The target was Rho GTPase-activating protein gacR from Dictyostelium discoideum, represented by this sequence, which may cover a single domain: MALSTITEREKSDIPMIIDKSIQFLLLEENITQEGIFRVSPNQKQLTDLKNNVNAGYITTLDGIDDAHLISSFVKAFLREMPIPLFTFDLYHSLVDCVINEEKYDCDKIKISNAIVLVLQKLPKPNFLLAKSLISLLWKISTKSSQNKMTTSNLAVTVAPNVLYPKLLDIRSLTNANATIEFIISNFNNIF

The starting binder was a nanobody (VHH) with this sequence: EVQLVESGGGVVQPGGSLRLSCAASGFTFRKYWMSWVRQAPGKGPEWVSYIDSRGSETWYADSVKGRFTISRDNSKNTLYLQMNSLRPEDTALYYCATDYYSWGWKKSSSQGTLVTVSS

Here is the predicted structure of the unmutated complex.
Amino acid sequence: MALSTITEREKSDIPMIIDKSIQFLLLEENITQEGIFRVSPNQKQLTDLKNNVNAGYITTLDGIDDAHLISSFVKAFLREMPIPLFTFDLYHSLVDCVINEEKYDCDKIKISNAIVLVLQKLPKPNFLLAKSLISLLWKISTKSSQNKMTTSNLAVTVAPNVLYPKLLDIRSLTNANATIEFIISNFNNIF
Amino acid sequence: EVQLVESGGGVVQPGGSLRLSCAASGFTFRKYWMSWVRQAPGKGPEWVSYIDSRGSETWYADSVKGRFTISRDNSKNTLYLQMNSLRPEDTALYYCATDYYSWGWKKSSSQGTLVTVSS
Repeated sequence: MALSTITEREKSDIPMIIDKSIQFLLLEENITQEGIFRVSPNQKQLTDLKNNVNAGYITTLDGIDDAHLISSFVKAFLREMPIPLFTFDLYHSLVDCVINEEKYDCDKIKISNAIVLVLQKLPKPNFLLAKSLISLLWKISTKSSQNKMTTSNLAVTVAPNVLYPKLLDIRSLTNANATIEFIISNFNNIF
Repeated sequence: EVQLVESGGGVVQPGGSLRLSCAASGFTFRKYWMSWVRQAPGKGPEWVSYIDSRGSETWYADSVKGRFTISRDNSKNTLYLQMNSLRPEDTALYYCATDYYSWGWKKSSSQGTLVTVSS
């Protein structure tokens, strides 16, 4: 189901279940959790959660306090969207900003400004969800001494779910990882 | 109901100082990161600073580093922004924000506090 369809049905800016998931993960006990976004949860619990949300049986996260389950659910939600978070249309434009850094004199501020211009083209629900997600990932990375999750580690586990082209090629994963790592590291300049 | 009430704005000369306060209620203040955001006339919002839930780490926009200091008092549910060496380009409506909202937050009752730096 498209992101805009969900937000229109709910009369919300971001799908409510994903919004609540991010709110839960923003708590200090969760952002300091070792291996957050990397450690796999119990797979039956993840499958059951996904099925119950998709069937409409669960609309809240009440009674769930497992950060590894909820972070994996967020990744699954993002991967299973029919169009990736950053959209197919903007994939090459976003990746080009980071991969062709010499175009911007390898200047992180110039690269960030170019990314800002590309992100302005996102549909509103996509932009707001991206802002919320990248904000969370940046905050997790500031606690990497405790949680062991650097911007690079977070990009590796998250980028495949949010930034990919319609037709995958040899470089797609590497390019997506580098791009998402840059966006996390420069959150305050981009959002 | 979440409420954020800013205060401490005013008119100062370049080089002056102001201290902004943000009184928070309606959520467990100590559990959430807080931020300051400003909006100059005719421009979009610009983040100014973040502070983590315990006040142990802080972050600043490059435009304010070394001049502004964010702090919080969790016993008083209050966020602060100490602004020193003020410049005309710091003129803006300043408001606080909370991570209690997941960036898709509902409109708060916040009105912000106006800072005017004029020669």

The site on gacR was mostly helical. It brought together residues from D13 to I31, several of them acidic, a stretch from L128 to K143 that carried W138 and several lysines, and F187 and N188. Residues are numbered sequentially along each chain, not by an antibody scheme. All structures and binding effects described here were computed, and none was measured.

In the starting model, the nanobody's W33, Y50 and W59 gathered around target W138, while its D52 and D99 formed salt bridges with target K143 and K139, respectively. All three binding loops (CDR1, CDR2 and CDR3) reached the target. Each mutant was made from and compared with the template, meaning the best design up to that point.

The first mutant changed G to H at position 104 in CDR3, where the glycine had no consistent contact with the target. It ranked lower than the template and was set aside. The mutant could not be placed on gacR with confidence, so contacts offered no explanation. Glycine permits backbone angles that other residues resist, and the loop may have needed that freedom.

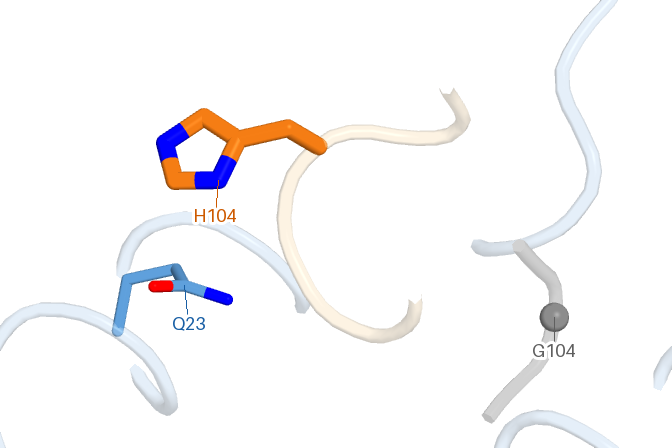
The change from G (gray) to H (orange) at position 104 is shown with target Q23 (blue), with the old binder laid onto the new pose. Throughout, dashed lines are the polar contacts of just the one model drawn; the description keeps to bonds found in a majority of the models.

Another mutant changed W to L at position 59, just past CDR2, where the tryptophan lay against target W138 and T142. Predicted binding was much weaker, and the template was kept. No reliable bound arrangement emerged. Leucine is hydrophobic but smaller and branched, and it probably could not replace a flat ring on this surface.

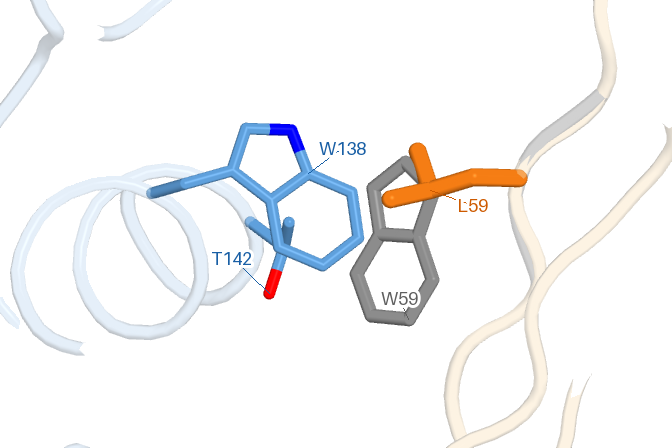
W to L at position 59 is shown with target W138 and T142, with the old binder overlaid on the new pose.

The same contact with target W138 and T142 was altered by changing W to F at position 59. This mutant ranked higher and became the template. Phenylalanine kept both contacts, although binder S102 lost a hydrogen bond to target S132 elsewhere. A single aromatic ring apparently sufficed, but the contacts did not show why it was preferred.

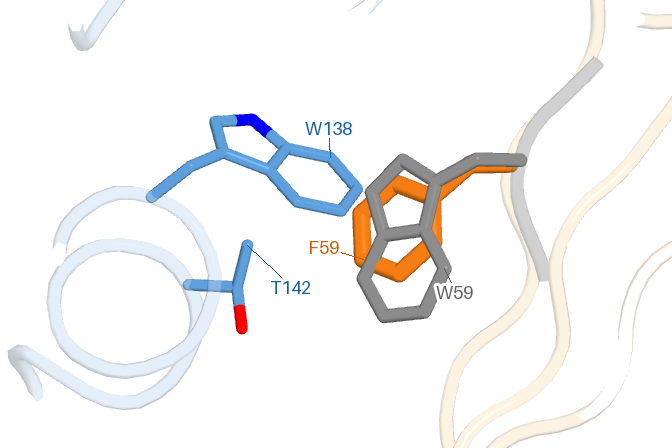
W to F at position 59 is shown with target W138 and T142.

With phenylalanine now resting on target W138 and T142, the next change was F to M at position 59. It was predicted to be very harmful, and F59 stayed. The model gave no trustworthy placement of the nanobody. Methionine is close to phenylalanine in volume but flexible, which suggested that a rigid aromatic face mattered more than hydrophobic bulk alone.

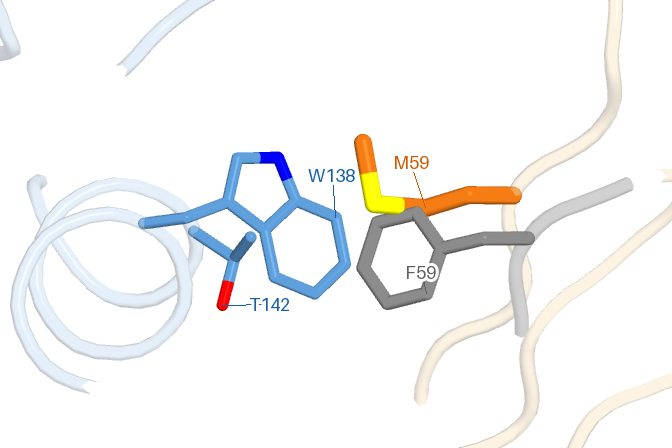
Target W138 and T142 are drawn with the change from F to M at position 59.

In CDR1, a change of W to F at position 33 replaced a side chain that contacted target W138, K139 and T142. Predicted affinity was far lower, and the change was dropped. The binding mode became uncertain. The larger indole ring was probably needed to span these helical residues, so an exchange that had helped at position 59 did not transfer here.

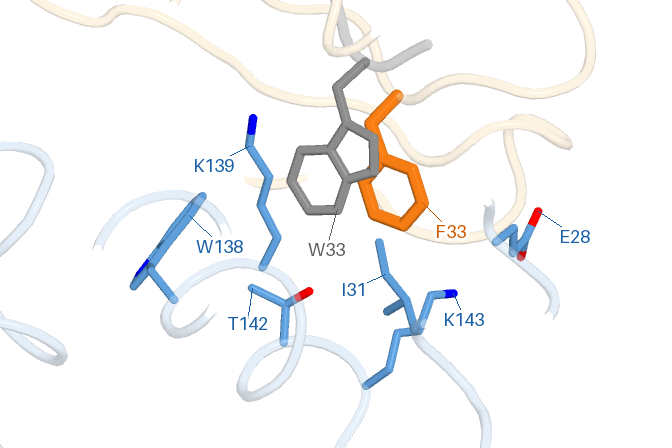
W to F at position 33 is shown with target E28, I31, W138, K139, T142 and K143.

The next mutant changed S to L at position 102 in CDR3. In the template, this serine only grazed target Q23, L26 and S132. The mutant was expected to be a weaker binder and was not retained. Leucine did settle against target I14, D19 and S132, but two of those partners are polar. Covering them with a side chain unable to form hydrogen bonds may have cost more than the added packing returned.

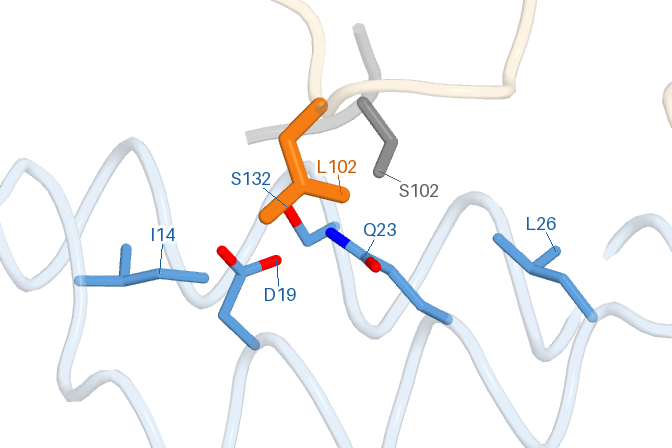
S to L at position 102 is shown with target I14, D19, Q23, L26 and S132.

In the same loop, Y to Q at position 100 replaced a tyrosine that made only marginal contact with target Q23. This mutant ranked lower, leaving the template unchanged. It yielded no dependable model of the complex. So light a contact hardly accounted for the result, and the ring may instead have supported the shape of CDR3.

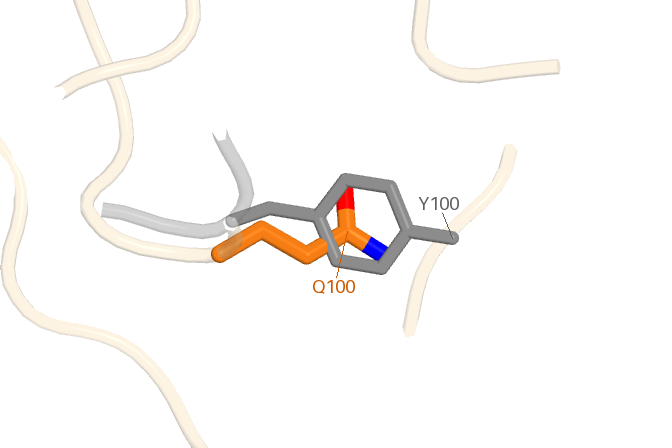
Y to Q at position 100 is shown, with no target residue close enough to be drawn.

Further along CDR3, W to L at position 103 replaced a tryptophan that leaned on target I14 and S132. Predicted binding was stronger, and the change joined F59 in the template. Leucine contacted target L128 instead. The smaller aliphatic side chain may have fitted against that leucine more easily than the indole had fitted its own surroundings.

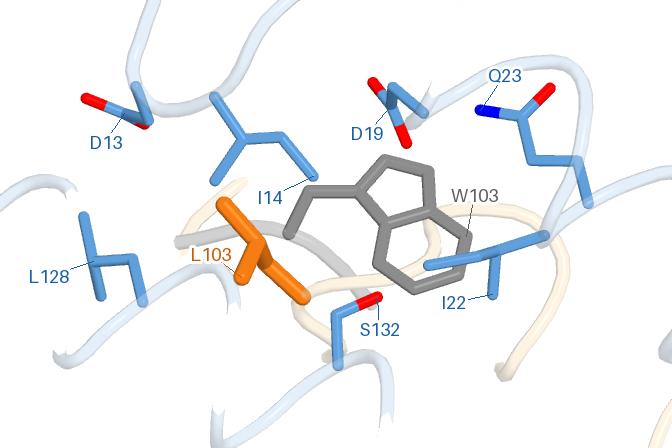
W to L at position 103 is shown with target D13, I14, D19, I22, Q23, L128 and S132.

A double mutant in and beside CDR2 combined Y to W at position 50 with R to K at position 54. The tyrosine had rested against target W138 and K139, and the arginine had formed a salt bridge with target E28. Predicted affinity was higher, and both changes were carried forward. Binder W50 kept the tyrosine's contacts and added a hydrogen bond to target N188. Binder K54 kept the salt bridge and also lay against target E28, while neighboring S53 lost its hydrogen bond to that glutamate. Either change could have supplied the gain, since neither was tried alone.

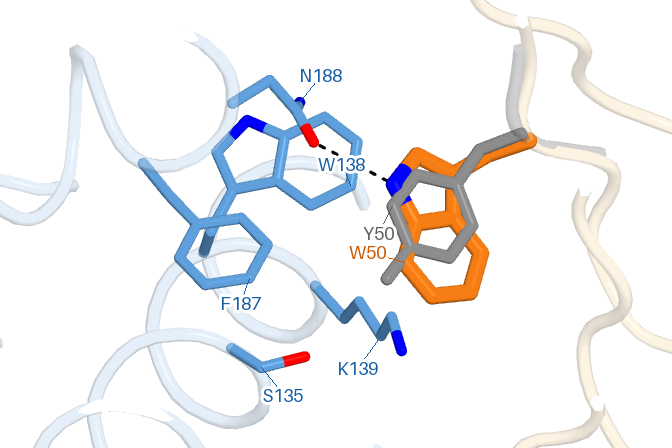
Y to W at position 50 is shown with target S135, W138, K139, F187 and N188.

The following mutant changed W to N at position 50, where the indole touched target W138 and K139 and the residue was hydrogen-bonded to target N188. It ranked far lower, so W50 remained. Asparagine only brushed target W138 and N188, and binder Y100 lost a backbone hydrogen bond to target Q23. New contacts from binder W33, D52 and S53 to target I31, K143 and E28, respectively, did not compensate. Since tyrosine had also been workable here, the position seemed to need a large ring more than a polar group.

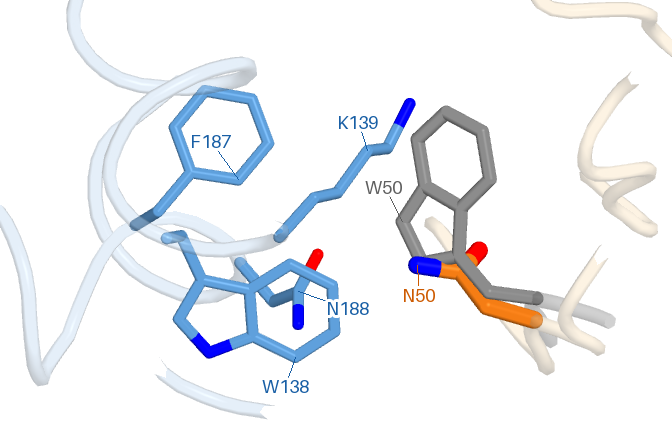
Target W138, K139, F187 and N188 are drawn with the change from W to N at position 50.

Back in CDR3, W to T at position 105 replaced a tryptophan lying against target K131. The change was predicted to be harmless but no improvement, and the template kept W105. Threonine made no persistent target contact. Elsewhere, binder W33 reached target I31, binder S53 hydrogen-bonded to target E28, and the backbone hydrogen bond to target Q23 passed from binder Y100 to D99. Either the contact with K131 contributed little or these adjustments offset its loss.

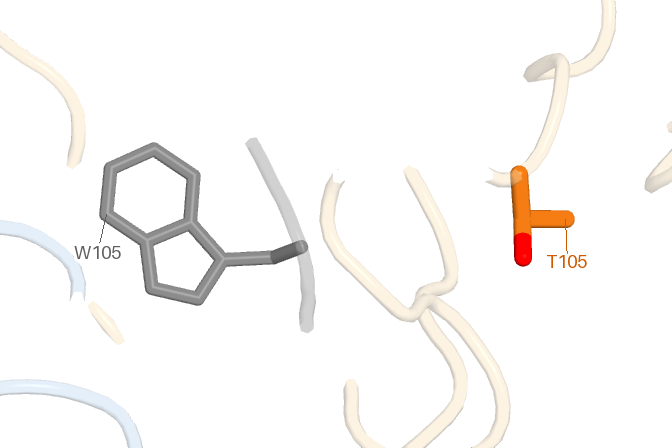
W to T at position 105 is shown with the old binder laid onto the new pose and no target residue near enough to be drawn.

Near the start of CDR3, D to E at position 99 lengthened an acidic side chain that contacted target L26 and K139 and formed a salt bridge with the latter. Predicted binding was weaker, and the aspartate was retained. Glutamate preserved those interactions, adding a hydrogen bond to target S135 and a backbone hydrogen bond to target Q23. Among other shifts, however, binder Y100 lost its own bond to Q23, and binder L103 left target D13 and L128 for K131. The extra methylene group may have displaced the loop, at a cost greater than the new bonds repaid.

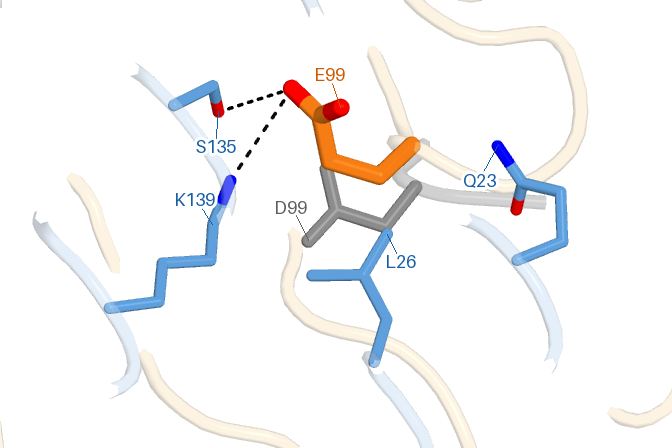
D to E at position 99 is shown with target Q23, L26, S135 and K139.

In CDR1, K to I at position 31 replaced a lysine that lay alongside target L27. This mutant was expected to be a much weaker binder and was discarded. Isoleucine still touched L27, but binder Y32 no longer did, and hydrogen bonds from binder Y100 to target Q23 and from binder S102 to target D19 disappeared. Fresh packing on target I31, K143 and Q23 did not make up the difference. Isoleucine branches close to the backbone and may have disturbed the seating of CDR1, although loss of the positive charge could also have mattered.

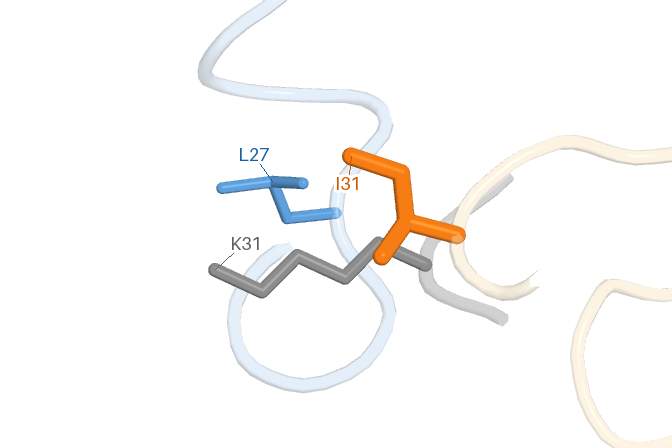
K to I at position 31 is shown with target L27.

A further mutant changed F to L at position 59, where the ring still contacted target W138 and T142. Predicted affinity was far lower, and phenylalanine stayed. As with the earlier leucine, no convincing bound position was found. Seeing this in two different templates strengthened the inference that the position required an aromatic side chain.

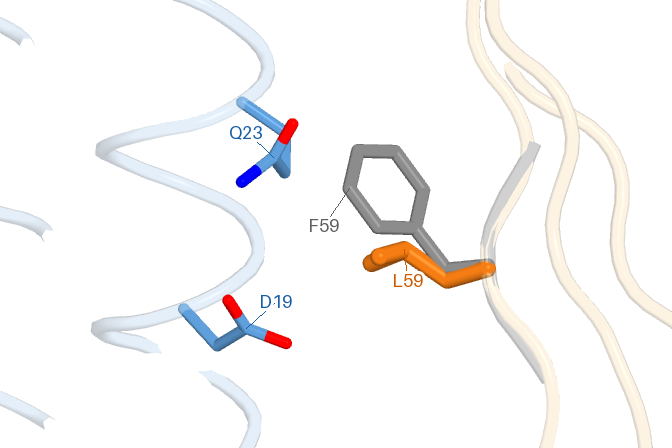
F to L at position 59 is shown with target D19 and Q23, with the old binder overlaid on the new pose.

The best design overall had this sequence: EVQLVESGGGVVQPGGSLRLSCAASGFTFRKYWMSWVRQAPGKGPEWVSWIDSKGSETFYADSVKGRFTISRDNSKNTLYLQMNSLRPEDTALYYCATDYYSLGWKKSSSQGTLVTVSS

It carried Y to W at position 50, R to K at position 54, W to F at position 59 and W to L at position 103. It ranked far higher than the starting nanobody, and its interface was predicted with moderate confidence.

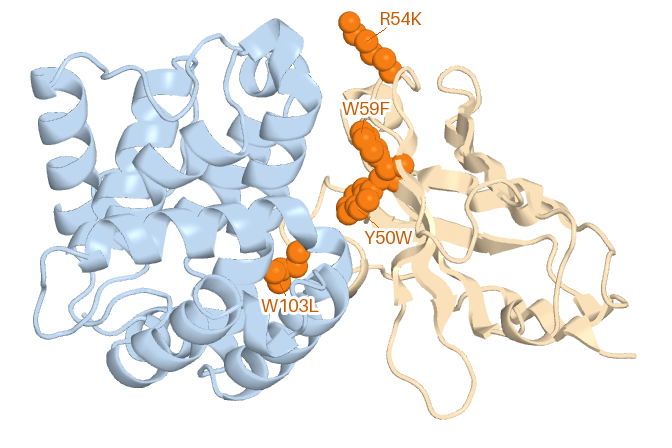
The whole final complex is shown with the target in pale blue, the binder in pale orange and the side chains that differ from the start as orange spheres.

Taken together, the predictions favored a binder that set aromatic rings against target W138, K139 and T142: tryptophan at position 33, a large ring at 50 (tryptophan in the best design) and phenylalanine at 59. Complementary charges flanked this core, with binder D52 paired to target K143, binder K54 to target E28 and binder D99 to target K139. Binder K31 and Y32 covered target L27. In CDR3, the predictions favored tyrosine at 100, a small polar serine at 102 facing target D19 and S132, leucine at 103 against target L128, and glycine at 104, while position 105 accepted either tryptophan or threonine.

The changes most strongly disfavored were a smaller ring at position 33, a small polar residue at 50, a non-aromatic side chain at 59 and isoleucine at 31. The predictions also argued against lengthening the acid at 99 or adding hydrophobic bulk at 102, even though both created new contacts.